Editing a minibinder against a plasmid pRiA4b ORF-3 family protein

The target was a plasmid pRiA4b ORF-3 family protein from Catalimonadaceae.

Target sequence: MAFQLKISLDYSNKPPIWRKVLVPDTFSFHDLHAVIQTVMGWENMHLYAFRPDGHRGEDIGIPFEDDFMGGETTDARKTRIREYLTHEKQEIAYEYDFGDSWTHTVLVEQITDEKIIAPRCLGGKGACPPEDCGGINGYYGLVETVNDPSHTEYAEMRDWLGLEDGEVWDVHEFDIADCEQDIIHFRQYTEGW

Starting binder: MKLSFKELYREFSKILRARELAIIYEAKERGLDKSEVREILYEFLREFRDEFLELWRELRKRR

Co-folded model of the target and the binder:
């Protein structure tokens, strides 16, 4: 089986930011984390957790050797997504970066009988906020700053976004061809944990 | 060859997960709850970003 998933960045609305992927049902949650990082455009710099039953429920993430509270984090590397994703319209939470709190809703759009071994990017909308910009509100403030040459932080925030002279930050930027090429390499983010 | 802003930040940020883990562990030993831990992490990330921006400003002045 394969899951068609829509991954929506919570509170995004200028535009809404989301990605659609097709993943094997045999993927671990750690694999799914790596896929999300890749299709969003983040660089796996922070901790993460999936929360199938919301913020008060179980965390699925990377348990740490010294986690004395520890039996509470289910090991994402050893847990298949099919153990928790069982029906269409099901939603689970995904948080990346516990400081900036990039929360997402992962929606199961379709469960298919197609057997695949590699993930695919099926679509998306909106540019991914840069790492460490202070969450969604920090991102919107950053976008305003880089579009206002009179702002005292203008030049510095353009450097943060990698904007060359004359470039503008396109909040709608999404290229499916780039996403399909990038997703092939998602396993780069499964190592080094 | 000189590193770009993004290349330099990527190198600077390689320690983030280890530092965040240490913060979480220490905060839990102090008995802080999840919202308190998130607040400490948020403040840490703001300071981390500000430290990098100071480094970048200094490197840019030498050009």
């Amino acid at each position: 089986m394969a899951f068609q998933l829509k991954i929506s960045l919570d509170y995004s609305n200028k535009p809404p930011i989301w990605r659609k992927v097709l993943v094997p049902d045999t993927f671990s949650f750690h694999d799914l984390h790596a896929v999300i990082q890749t299709v969003m455009g983040w660089e796996n710099m922070h901790l993460y957790a999936f929360r199938p039953d919301g913020h008060r429920g179980e965390d699925i993430g990377i348990p740490f050797e010294d986690d004395f509270m520890g039996g509470e984090t289910t090991d994402a590397r050893k847990t298949r997504i099919r153990e928790y994703l069982t029906h269409e319209k099901q939603e689970i939470a995904y948080e990346y970066d516990f400081g900036d709190s990039w929360t997402h809703t992962v929606l199961v759009e379709q469960i298919t009988d197609e057997k695949i071994i590699a993930p695919r990017c099926l679509g998306g909308k909106g540019a991914c906020p840069p790492e460490d910009c202070g969450g969604i509100n920090g991102y919107y403030g950053l976008v305003e700053t880089v579009n206002d040459p009179s702002h005292t932080e203008y030049a510095e925030m353009r450097d943060w976004l990698g904007l060359e002279d004359g470039e503008v930050w396109d909040v709608h930027e999404f290229d499916i061809a780039d996403c399909e090429q990038d997703i092939i390499h998602f396993r780069q983010y499964t190592e080094g944990w | 060859m000189k590193l770009s802003f993004k290349e330099l930040y990527r190198e600077f940020s390689k320690i983030l997960r280890a530092r965040e883990l240490a913060i979480i562990y220490e905060a839990k030993e102090r008995g802080l709850d999840k919202s308190e831990v998130r607040e400490i992490l948020y403040e840490f990330l703001r300071e981390f970003r500000d430290e990098f921006l100071e480094l970048w400003r200094e490197l840019r002045k030498r050009r």

Every structure and binding outcome described here was predicted by computation rather than measured.

Round 1 applied S13Y/R17Y to the starting binder, the first parent. In helix 1, Ser13 touched the target's Met45, while Arg17 lay against target Met45, His46, Leu47 and Trp193 and hydrogen-bonded to the target backbone at Asn44 and Gly192. The modelled interaction became far weaker. No reliable pose emerged, perhaps because two bulky rings could not fit where serine and a flexible arginine had.

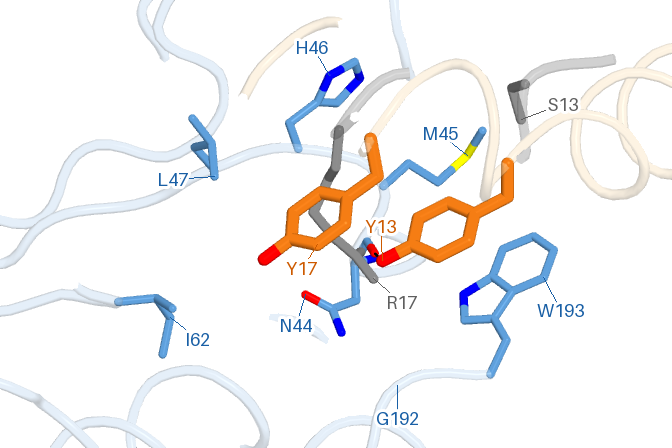
S13Y/R17Y near target Met45, His46 and Trp193, with old side chains gray, new ones orange and target residues blue. Only one of the repeated predictions is pictured each time, with dashes for its possible hydrogen bonds; the text goes by what most predictions agree on, which may be fewer bonds.

Round 2 tried S13A/R38K. Ser13 touched target Met45, and Arg38, in helix 2, formed a salt bridge with target Glu95 close to the target's positive Arg51. The modelled interaction got stronger, and this design became the parent. Ala13 kept the methionine contact, and Lys38 kept the bridge without the close approach to Arg51. Elsewhere, binder Ile24 gained target Phe98, binder Lys34 neared Arg51, and binder Tyr25 left target Asp66. Alanine's preference for helices or reduced repulsion at position 38 may have helped.

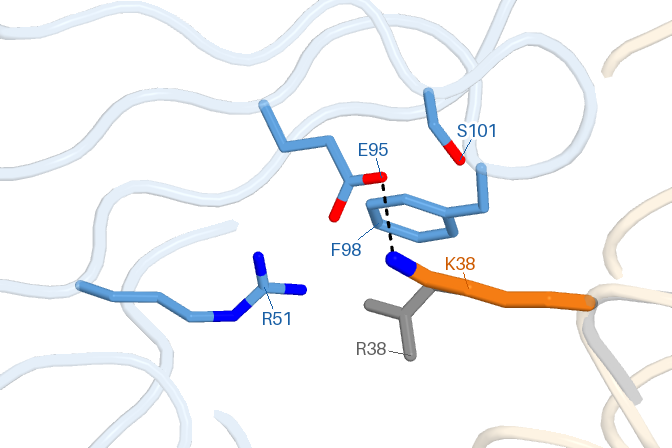
R38K beside target Arg51, Glu95 and Phe98.

Round 3 made Y9D/E20Q in helix 1. Tyr9 touched target Met45 and Trp160 and hydrogen-bonded to target Asp132; Glu20 hydrogen-bonded to target His46 near target Asp97. The result was a much weaker modelled interaction, with no dependable placement. Putting an acid beside Asp132 while removing an aromatic ring was a plausible cause.

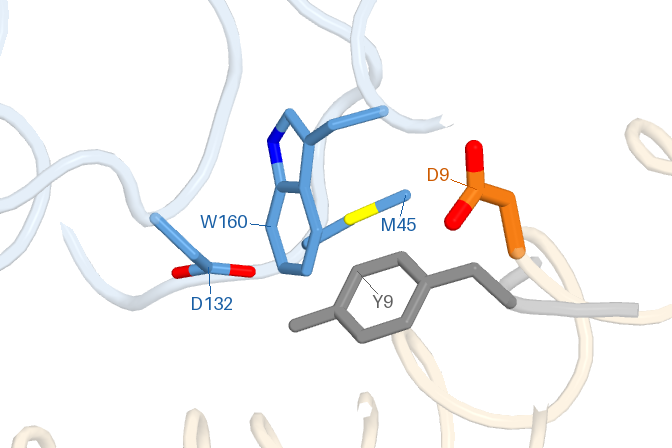
Y9D laid onto the parent's pose, with target Met45, Asp132 and Trp160.

Round 4 combined L21M/R49K. Leu21 in helix 1 rested on target Leu47 and Phe64, and Arg49 in helix 2 on target Trp160. The modelled interaction weakened sharply, leaving the pose uncertain. Lysine preserves charge but lacks the flat guanidinium group that lets arginine stack on tryptophan, which may have mattered, as may methionine's extra flexibility.

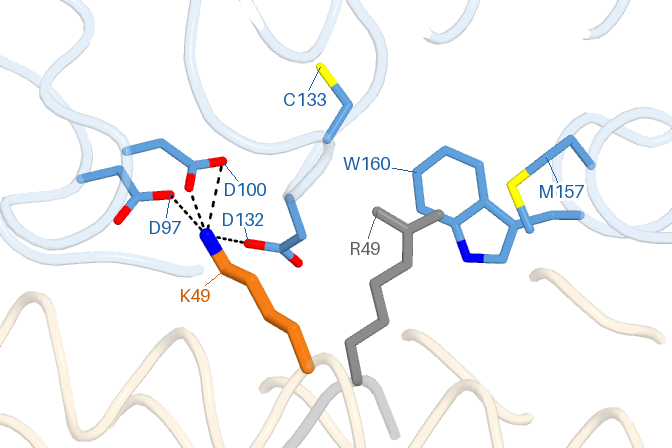
R49K among target Asp100, Asp132, Met157 and Trp160.

Round 5 introduced R17E/I24F in helix 1. Arg17 held the target loop around Met45, and Ile24 touched target Phe98. This pair left the modelled interaction far weaker and gave no trustworthy complex. Glutamate cannot donate hydrogen bonds to backbone carbonyls as arginine can, a likely cost whatever the larger Phe24 did.

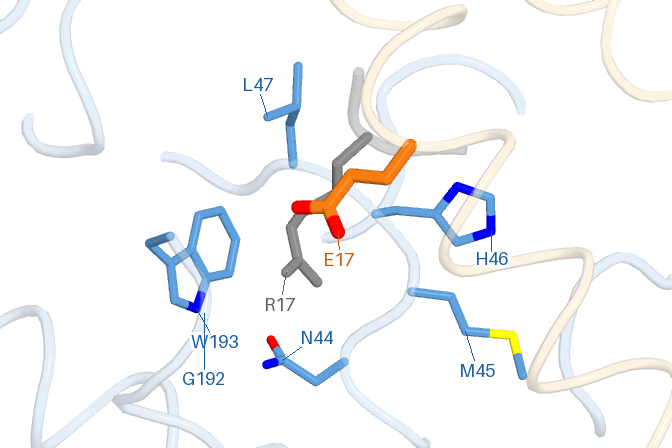
R17E overlaid on the parent's pose, with target Asn44, Met45, Gly192 and Trp193.

Round 6 tested K38R/R49A in helix 2, where Lys38 paired with target Glu95 and Arg49 met target Trp160. The modelled interaction was much weaker, and the binder could not be placed with confidence. Since the starting design had accommodated Arg38, trimming away the tryptophan contact seemed the likelier cause.

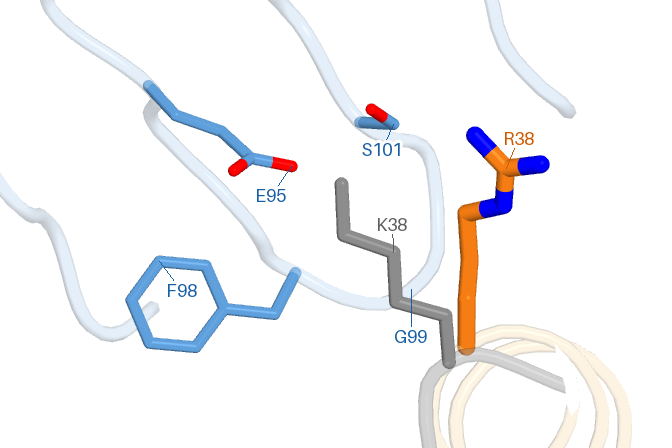
K38R beside target Glu95, Phe98 and Ser101.

In round 7, the edits were R17N/L41I. Arg17 linked the target backbone at Asn44 and Gly192, while Leu41 in helix 2 leaned on target Phe98. A far weaker modelled interaction followed, without a settled pose. Asparagine was probably too short to span both backbone sites, and isoleucine's branching may also have disturbed packing.

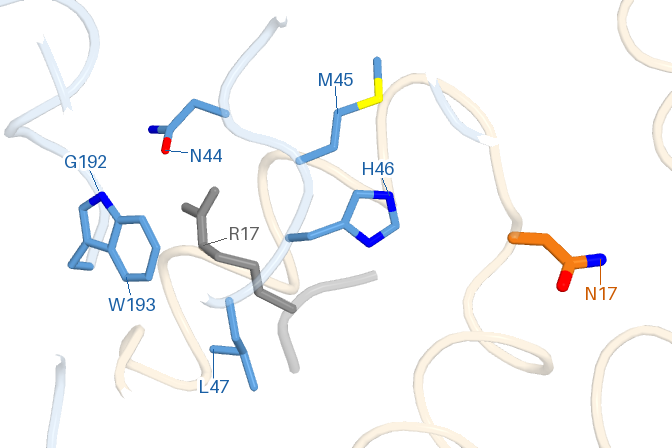
R17N laid onto the parent's pose, with target Asn44, His46, Gly192 and Trp193.

Round 8 placed L45K/R49Q in helix 2. Leu45 had contacted target His46 and Gly99, and Arg49 target Trp160. The modelled interaction got much weaker. Lys45 nevertheless formed salt bridges with target Asp97, Asp100 and Asp132, Gln49 still touched Trp160, and binder Lys28 paired with target Asp67. However, binder Ala13 and Arg17 lost their packing against target Met45, and Arg17 also left His46. The new bridges may not have repaid that loss and the cost of taking charged groups out of water.

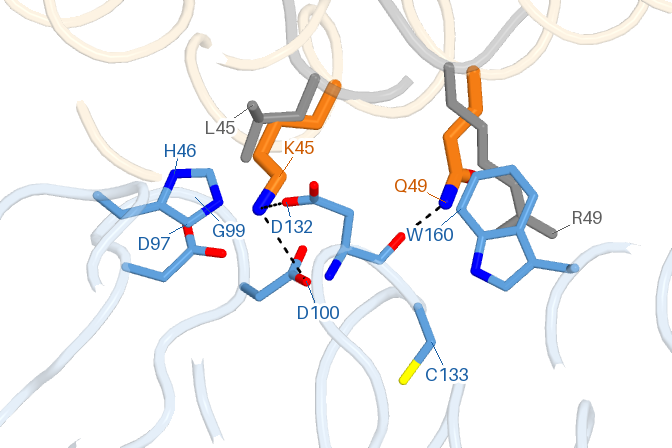
L45K/R49Q with target His46, Asp97, Asp100, Asp132 and Trp160.

Round 9 brought R17L/E20T to helix 1. Both old residues touched target His46, Glu20 through a hydrogen bond, and Arg17 also bonded to the target backbone. The modelled interaction weakened greatly, and no credible arrangement was found. Leucine's side chain cannot hydrogen-bond and threonine has little reach, so both polar attachments were probably lost.

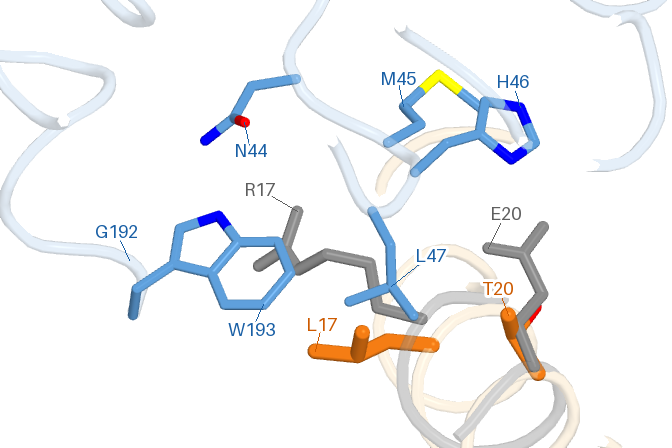
R17L/E20T near target Asn44, His46 and Gly192.

Round 10 examined K28Y/F52L. Lys28 in helix 1 only grazed target Glu72, as Phe52 in helix 2 did target Trp160. The modelled interaction came out far weaker. Tyr28 still just brushed Glu72, but the binder shifted: its Leu52 met target Asp132 and its Lys14 met target Gly192. Binder Phe5 left target Asp159 and Trp160, and binder Tyr9 stopped packing against Asp132. Phe52 may have supported neighbouring binder side chains, though the old contacts alone did not explain so large an effect.

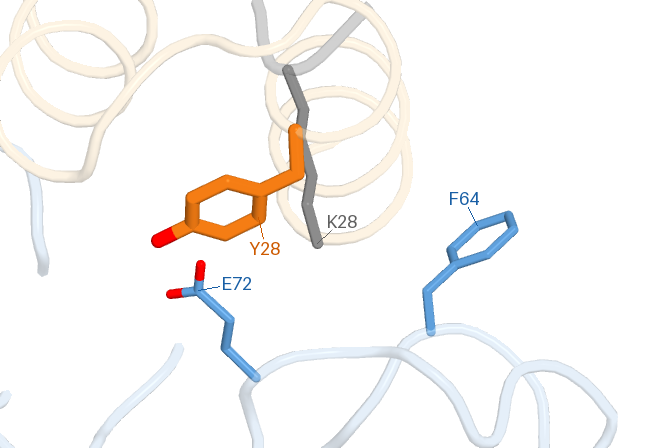
K28Y with target Phe64 and Glu72.

Round 11 paired L16K/R49A. Leu16 in helix 1 sat against target His46, and Arg49 against target Trp160. The change made the modelled interaction much weaker, with no reliable pose to inspect. Losing the arginine, as in round 6, could have been enough, although a charge in place of leucine's nonpolar surface may have added to the cost.

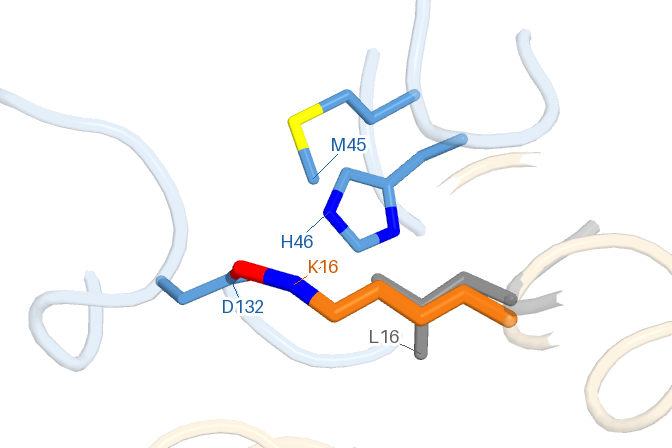
L16K beside target Met45, His46 and Asp132.

Round 12 made F5Q/R57Q. Phe5, early in helix 1, covered target Asp159 and Trp160; Arg57, late in helix 2, formed a salt bridge with target Glu156. The modelled interaction grew far weaker. In a shifted pose, Gln5 had no consistent partner, while Gln57 touched Trp160 and hydrogen-bonded to the Asp159 backbone. Binder Tyr9 abandoned target Asp132 and Trp160 for target Glu43. Removing the ring and the charge together apparently let this end slide.

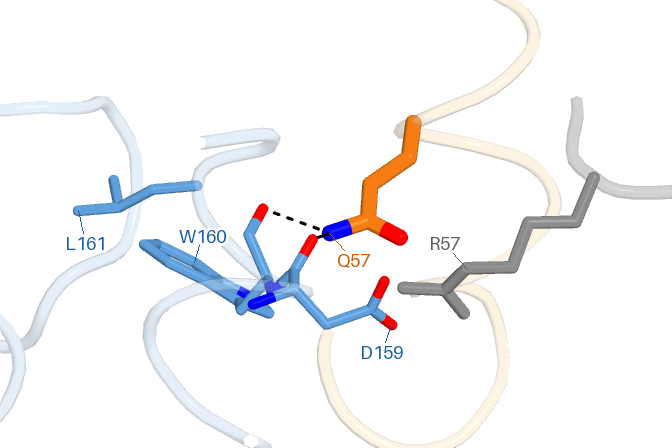
R57Q with target Asp159, Trp160 and Leu161, the parent laid onto the variant's pose.

Round 13 tried E20P/K38E, replacing the binder's hydrogen-bond partner for target His46 and its salt-bridge partner for target Glu95. The modelled interaction was greatly weakened, and the placement was uncertain. Proline probably distorted helix 1, while Glu38 would have faced a like charge.

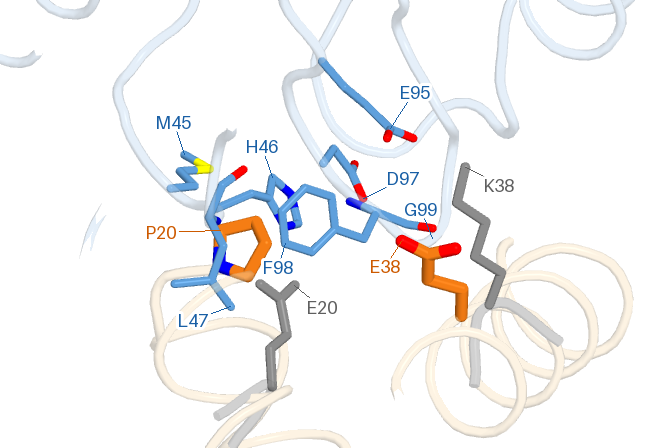
E20P/K38E overlaid on the parent's pose, with target His46, Glu95 and Asp97.

Round 14 put F5V/I24Y into helix 1. Phe5 had rested on target Asp159 and Trp160, and Ile24 on target Phe98. A much weaker modelled interaction resulted, with no convincing pose. Valine may have been too small to reach the tryptophan, or tyrosine too large for position 24.

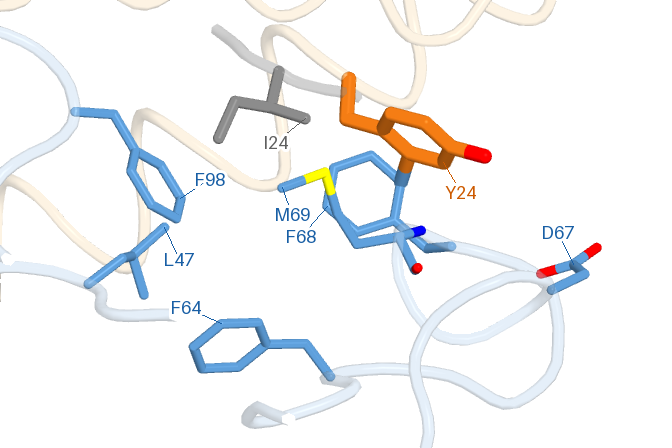
I24Y among target Phe64, Phe68 and Phe98.

Round 15 tested L21I/K34E. Leu21 touched target Leu47 and Phe64; Lys34, in helix 2, hydrogen-bonded to the backbone of target His55 but lay near target Arg51. The modelled interaction became stronger, and both edits were kept. Ile21 retained both hydrophobic partners, Glu34 only brushed Arg51 and His55, and binder Ile24 lost target Phe98. Relief of charge repulsion may have outweighed the lost hydrogen bond, though isoleucine's shape could also have contributed.

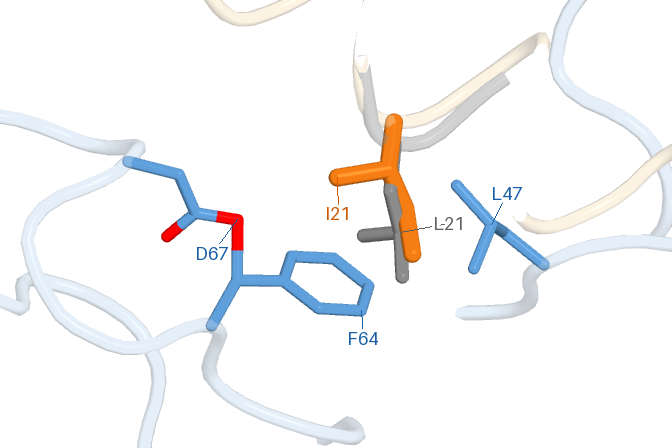
L21I beside target Leu47, Phe64 and Asp67.

The best design by prediction carried S13A/L21I/K34E/R38K: MKLSFKELYREFAKILRAREIAIIYEAKERGLDESEVKEILYEFLREFRDEFLELWRELRKRR

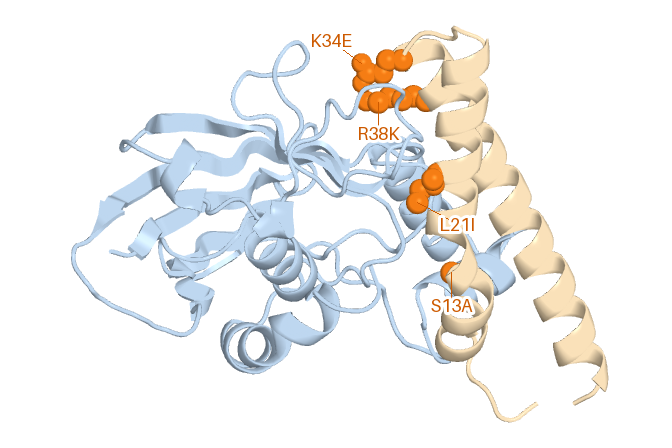
The whole final complex, with the target pale blue, the binder pale orange and side chains that differ from the start as orange spheres.

Overall, the predictions favored a binder that held both the target's Met45 and His46 loop and its Trp160. At the loop, this meant a long hydrogen-bond donor at binder position 17, where arginine reached the target backbone, with small Ala13, nonpolar Leu16 and Leu45, and Glu20 as a polar partner for His46. Around Trp160, they favored the binder's aromatic Phe5 and Tyr9 alongside Arg49 and Leu53, with Arg57 pairing with target Glu156. Binder Ile21, Ile24 and Leu41 supplied aliphatic surfaces for target Phe64, Phe68 and Phe98, respectively.

The preferred charges were negative at binder position 34, near target Arg51, and positive at 38, opposite target Glu95, although Lys38 again lay close to Arg51 in the final model. The predictions disfavored designs that replaced binder Arg17, Arg49, Glu20 or the rings at 5, 9 and 52, or that put lysine at 16 or 45 or an aromatic residue at 24. Because every edit came with a partner, these preferences for individual positions remained inferences.